Designing a minibinder against a TPR domain protein from Digenea

The target is a TPR_REGION domain-containing protein from Digenea, and the sequence may cover just one of its domains. The structures and outcomes described here all come from model predictions, and none has been measured in an experiment.

Target sequence: RAAFYQNRAAAKENQRQYESAIEDCSLALSLTPHYLKALNRRAHLYEKLKKWDECLLDMTACCIFEKFKNADNIVFMDQVLKTIGQLKAQEERSKLLHELPSASFIRNYLR

Starting design: MSFKEYEKELKELIEDGGKDKEKARDLLYQVLGSLKVIRKVVEDEEEGEEISEQIDELFELAVELAEKIEEQQ

The predicted pose of the binder on its target:
Amino acid sequence: RAAFYQNRAAAKENQRQYESAIEDCSLALSLTPHYLKALNRRAHLYEKLKKWDECLLDMTACCIFEKFKNADNIVFMDQVLKTIGQLKAQEERSKLLHELPSASFIRNYLR
Amino acid sequence: MSFKEYEKELKELIEDGGKDKEKARDLLYQVLGSLKVIRKVVEDEEEGEEISEQIDELFELAVELAEKIEEQQ
């Protein structure tokens, strides 16, 4: 049952076994793909591990399934989104030493 | 939400003619990094169409800002 795995993930999270808790959240989601509790938990576990891409994917899914009616989750999603953007900007700055992305580069980047 | 904040900042830089190139560079890379990640959610979720429309709007603004800066060279 999905609830069993979500509950076991909660116990593992309390014991700071974050990667094992993520595995249980993933098992719960394999049984119930729209399981908000498991998605929410896995997003915060990814945050603890600083896996920001995975965190954003899960929290954005939560917001979509909640039809953007949960303000706390929207705020969290926005914070993670900004973190990812800031890390990307810093990474690109160090590679290219202040080059601006061209319109052509932007058009190709998101394809 | 961050999409509205990005939209506002992009429009402000476009209206100012892209004169603050340092801020424009940072904002463009922030937007690109964020949009690349969140586009994966849209592709993987059936109900992601609303976000896809917001992504398209931000993409067009980012291209517009980059074009404005290129005109100043």

The binder has 73 residues in three helices. Helix 2 makes most of the contacts, running from target H98–P101, past target L81–A89, to target L56, L57 and T60. Helix 3 lies along target A103, I106, R107 and L110, with binder I51 reaching target I64 and F68. The binder's N-terminus rests near target I74, D78 and L81. Mutations always refer to the binder, and each variant is built on the best design so far and compared with it.

1. Y29I scores below the starting design. Binder Y29 packs against target A89, E92 and P101 and hydrogen-bonds to the backbone of target E99. The variant has no reliable pose, so its contacts are unknown, but isoleucine is shorter and has no hydroxyl, and probably cannot span this site.

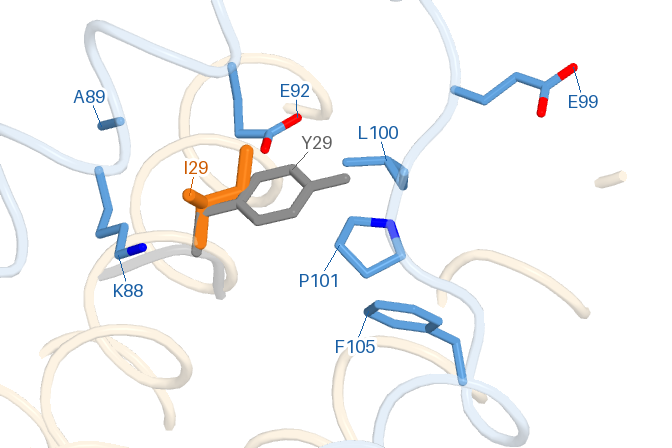
Y29I near target A89, E92, E99 and P101, with the old side chain in gray, the new one in orange and target residues in blue. The close-ups each come from a single predicted structure, whose polar contacts are dashed; a bond that most other predictions lack is treated as absent in the text.

2. R25D/L28R/K40R/V63A is inferior by the score, and the model cannot place it with confidence. Binder R25 hydrogen-bonds to target H98, while binder L28 and V63 both touch target I106. Putting a charge at position 28 may spoil that nonpolar contact, though the four mutations cannot be separated.

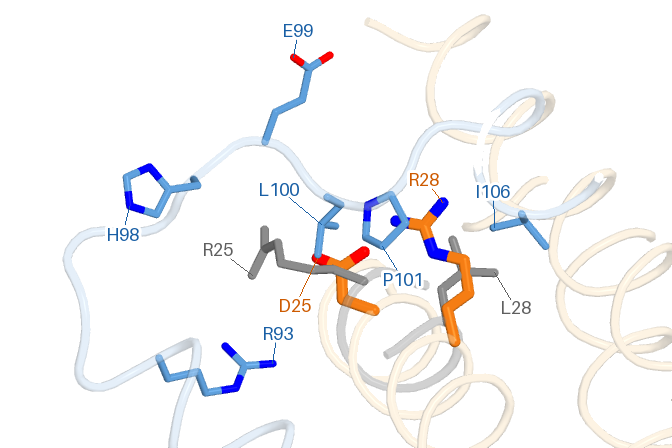
R25D and L28R beside target R93, H98–P101 and I106.

3. V63T scores about level with the starting design, which is retained. Binder V63 lies against target I106 and R107. Threonine has nearly the same shape, which may explain the tolerance, but no dependable pose confirms this.

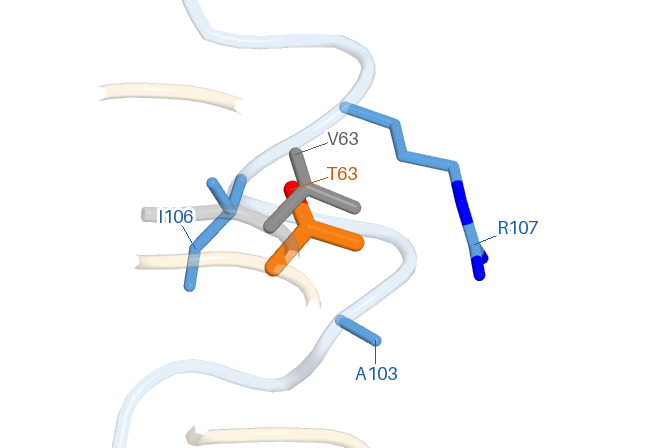
V63T with target A103, I106 and R107.

4. S2K/L28F/Y29H/F59Y scores below the starting design. It alters binder S2, which hydrogen-bonds to target D78, along with three residues that pack on the stretch from target A89 to L110. Its placement is uncertain, and no single mutation can be blamed.

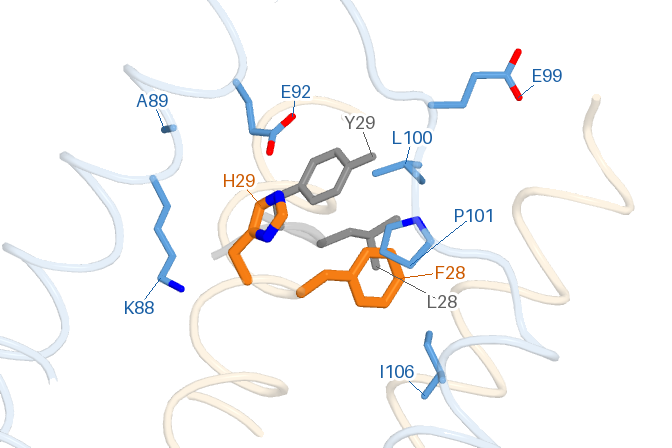
Y29H and L28F near target E92, E99, P101 and I106.

5. V41M is inferior by the score. Binder V41 sits on target L57 and T60. Methionine is also nonpolar, so its extra length or flexibility may be the difficulty, although the model offers no trustworthy pose to check.

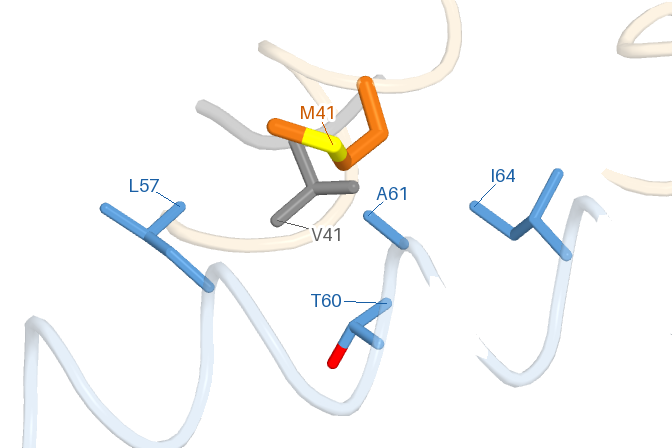
V41M facing target L57, T60, A61 and I64.

6. F3V/Y6L/E50D/I51P also scores below the starting design, with no settled pose. Binder F3 and Y6 cover target L81, and binder I51 contacts target I64 and F68. The variant removes both rings and puts a proline in helix 3, where it cannot donate a backbone hydrogen bond. Either change could contribute.

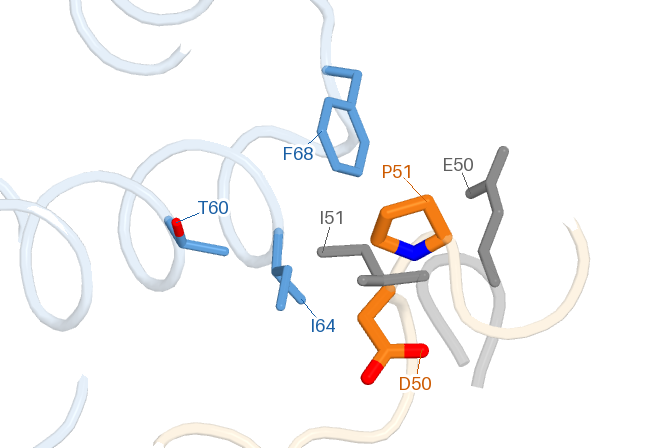
I51P and E50D near target T60, I64 and F68, with the variant laid onto the earlier design's pose.

7. L35F is inferior by the score. Binder L35 packs on target L110, and a rigid ring may fit poorly in the space that leucine occupies. The predicted complex is too uncertain to show it.

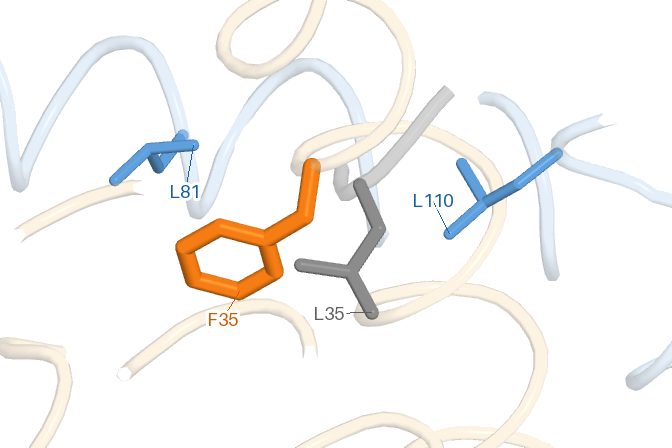
L35F with target L81 and L110.

8. D26F/L32F/I38L/R39L scores below the starting design and yields no credible pose. It gives up the salt bridge from binder D26 to target R93. It also reshapes the contacts of binder L32 with target P101, F105, I106 and Y109, of binder I38 with target L56 and T60, and of binder R39 with target L110. Making several positions more hydrophobic at once does not help here.

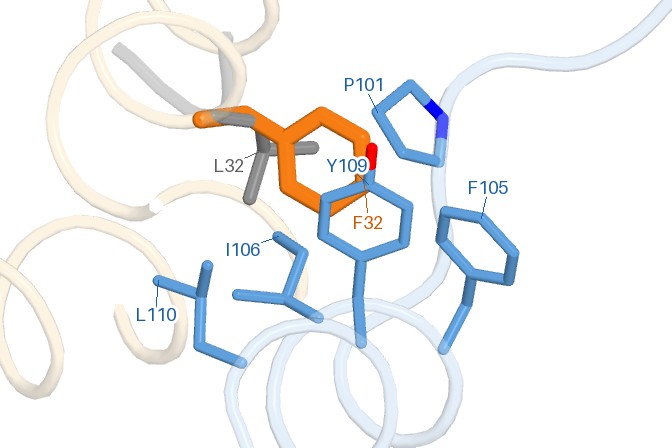
L32F among target P101, F105, I106, Y109 and L110.

9. G33I is inferior by the score. Binder G33 only grazes target I84 and K88. That need not mean there is room to fill, since glycine may be what lets helix 2 approach closely. With no reliable pose, crowding remains an inference.

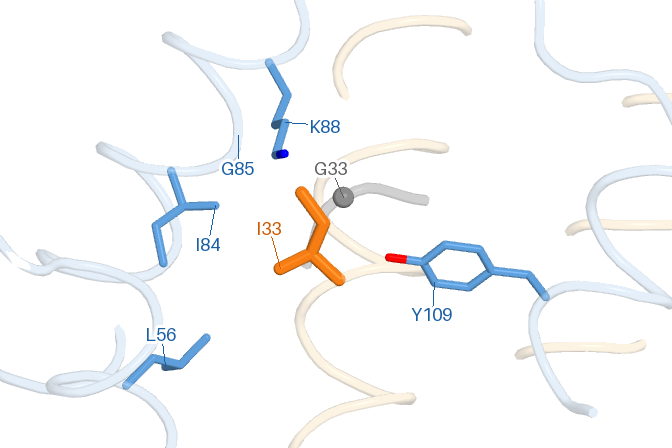
G33I near target I84, G85, K88 and Y109.

10. S2I scores far above the starting design and becomes the best design so far. Serine's hydrogen bonds to target D78 give way to isoleucine packing on target F68 and M77. The contacts around target K82 change too: it loses its salt bridge to binder E5, but gains one to binder E9, a hydrogen bond to binder Q30 and packing from binder Y6. Binder E45 leaves target F65. A nonpolar anchor at the N-terminus seems to settle the binder more favorably than the polar contacts did.

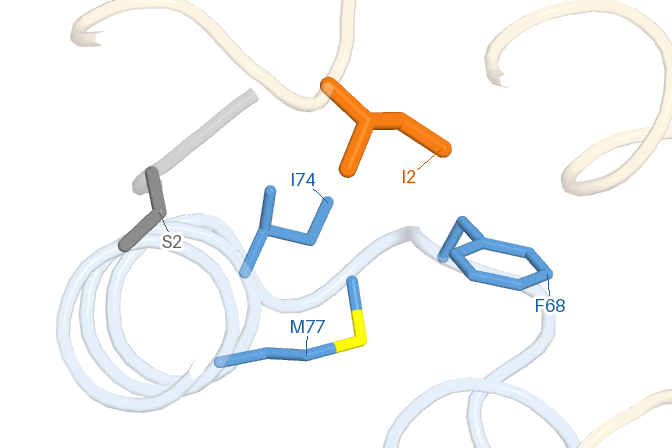
S2I with target F68, I74 and M77, the earlier binder being laid onto the variant's pose.

11. E45F is superior by the score and is carried forward with S2I. Glutamate at this loop position touches only target I64, whereas phenylalanine covers target L57, T60, A61 and I64. This largely nonpolar helix face plausibly suits a ring better than a carboxylate, which is costly to strip of water. Elsewhere, binder R25 gains a hydrogen bond to the backbone of target H98, and binder I2 loses contact with target F68.

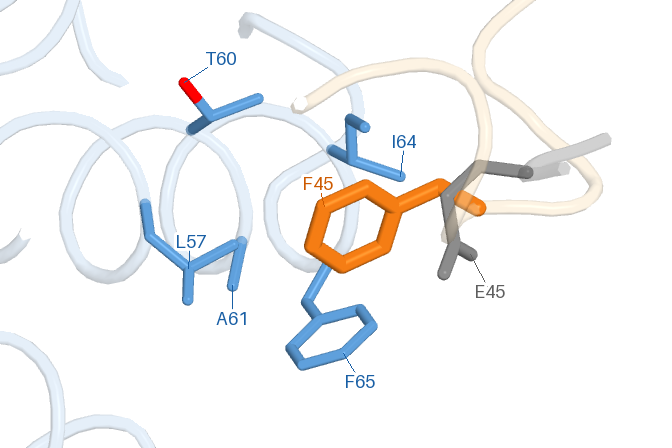
E45F against target L57, T60, A61, I64 and F65.

12. E47D/I51Y/F59M/A66W scores far below the best design so far, and no convincing pose emerges. Large rings replace binder I51, on target I64 and F68, and binder A66, on target A103. Crowding along helix 3 is a reasonable guess, but the other two mutations may share the responsibility.

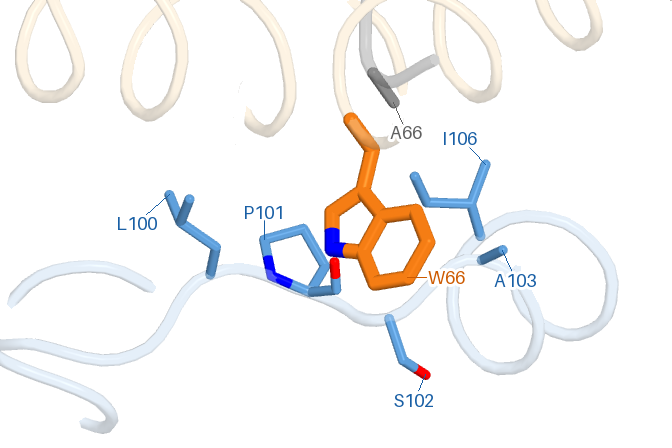
A66W beside target L100–A103 and I106.

13. I2S/Y29F/Q30R/F45E is far inferior by the score. It reverses both accepted mutations, which probably explains much of the drop. It also removes the hydroxyl of binder Y29 and replaces binder Q30, the hydrogen-bond partner of target K82, with a positive residue. The model cannot position this variant reliably.

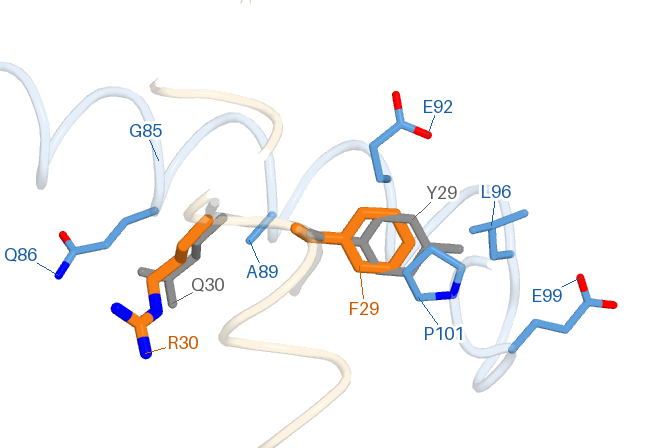
Y29F and Q30R near target G85, Q86, A89, E92 and E99.

14. With E70N the score is essentially unchanged, and E70 stays. Glutamate packs on target S102 and hydrogen-bonds to the backbone of target A103, while asparagine merely brushes target P101–A103. These contacts at the edge of the interface appear to matter little.

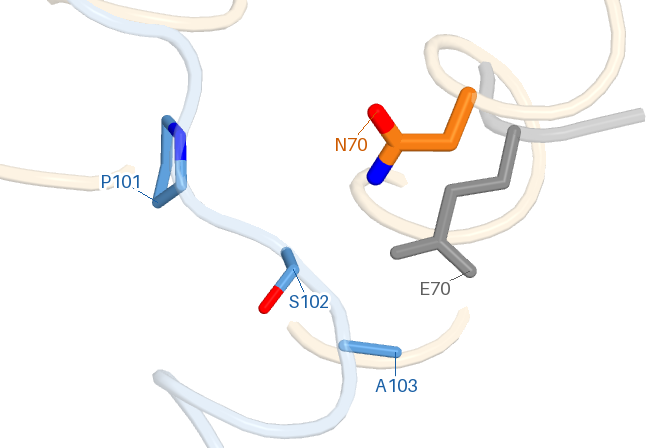
E70N with target P101, S102 and A103.

15. Y29F/Q30K/S34A/F45E scores far below the best design so far. Binder F29 keeps the ring's packing but loses the hydrogen bond to target E99. Binder K30 loses the hydrogen bond to target K82, and binder A34 loses those to the backbone of target L81 and G85. Binder E45 touches target I64 and F65 in place of the broader patch, and the salt bridge from binder E9 to target K82 disappears. A few contacts form elsewhere, but they evidently do not compensate. Only position 45 has been tested alone with this pair of residues, so the cost of the lost hydrogen bonds is unknown.

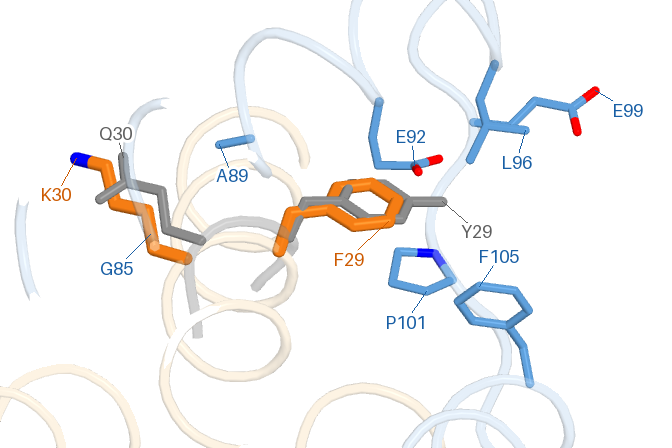
Y29F and Q30K near target G85, A89, E92, E99 and P101.

16. Y6F/D16E/R39K/F59K is superior by the score, and all four mutations are kept. Binder F6 packs on target L81 as well as K82, binder I2 also reaches target L81, and binder E5 gains contacts with target D78 and K82. Binder K39 preserves arginine's contacts with target L110, and position 16 makes no steady target contact either way. Binder K59 trades packing on target I106, R107 and L110 for a hydrogen bond to the backbone of target Y109, despite the like charge of target R111 nearby. Fuller coverage of target L81 may help, but no mutation can be credited individually.

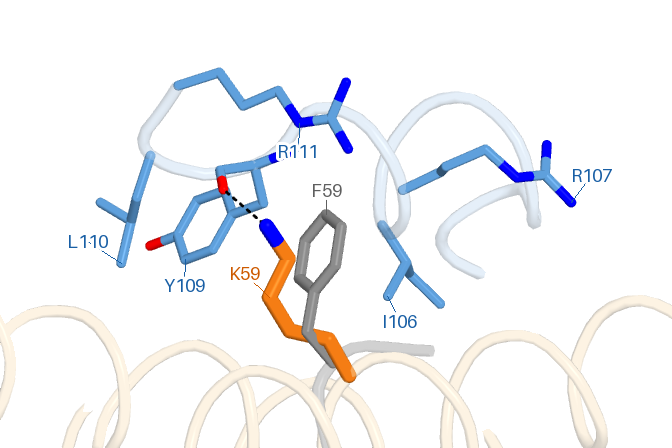
F59K with target I106, R107 and Y109–R111.

17. F6Y/L27F/A62V/V63H scores below the best design so far. Binder Y6 and I2 both lose target L81, and binder F27 finds no steady contact. Binder V62 still packs on target I106, while binder H63 exchanges target R107 for A103. The N-terminus rearranges, losing two backbone hydrogen bonds to target D78 and gaining another, along with a salt bridge to target K82. The result is consistent with phenylalanine suiting position 6, though it does not isolate that effect.

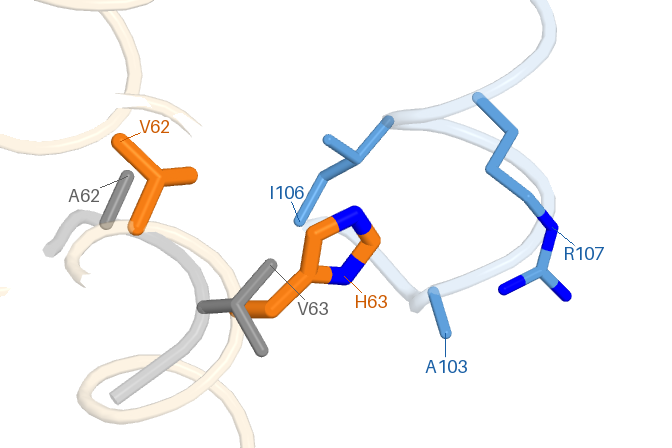
V63H and A62V beside target A103, I106 and R107.

The best design overall is variant 16, which carries S2I/Y6F/D16E/R39K/E45F/F59K. It scores far above the starting design, and its interface is predicted with confidence.

Final design: MIFKEFEKELKELIEEGGKDKEKARDLLYQVLGSLKVIKKVVEDFEEGEEISEQIDELKELAVELAEKIEEQQ

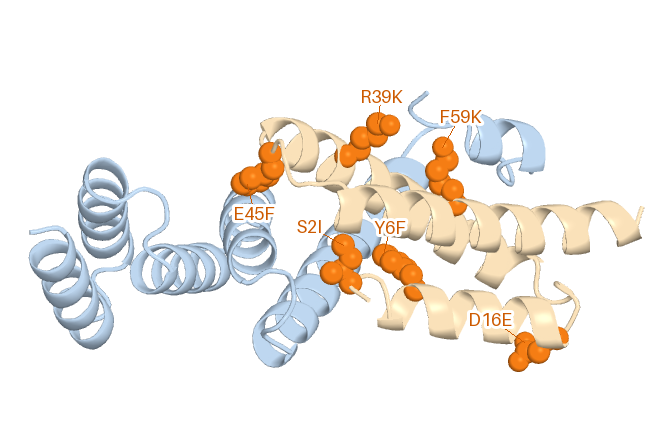
The whole final complex, with the target in pale blue, the binder in pale orange and the side chains that differ from the start as orange spheres.

For this target, the predictions most clearly favor two nonpolar anchors: isoleucine at binder position 2, by target M77 and L81, and phenylalanine at position 45, on target L57, T60, A61 and I64. Binder F3 and F6 add to the cover over target L81, with less direct evidence.

Between the anchors, the predictions favor preserving helix 2. That means tyrosine at 29, glycine at 33, leucine at 35 and valine at 41, where each single replacement scores lower. Binder L28 and L32 supply nonpolar packing around target P101 and I106. The modelled polar contacts join binder E9 and Q30 to target K82, binder D26 to target R93, and binder S34, K39 and K59 to the target backbone, although none is tested alone.

On helix 3, threonine at 63 and asparagine at 70 are tolerated without gain. The predictions argue against serine at 2, glutamate at 45 and extra bulk at 33, 35 or 41, and, less certainly, against proline or large rings at 51 and tryptophan at 66.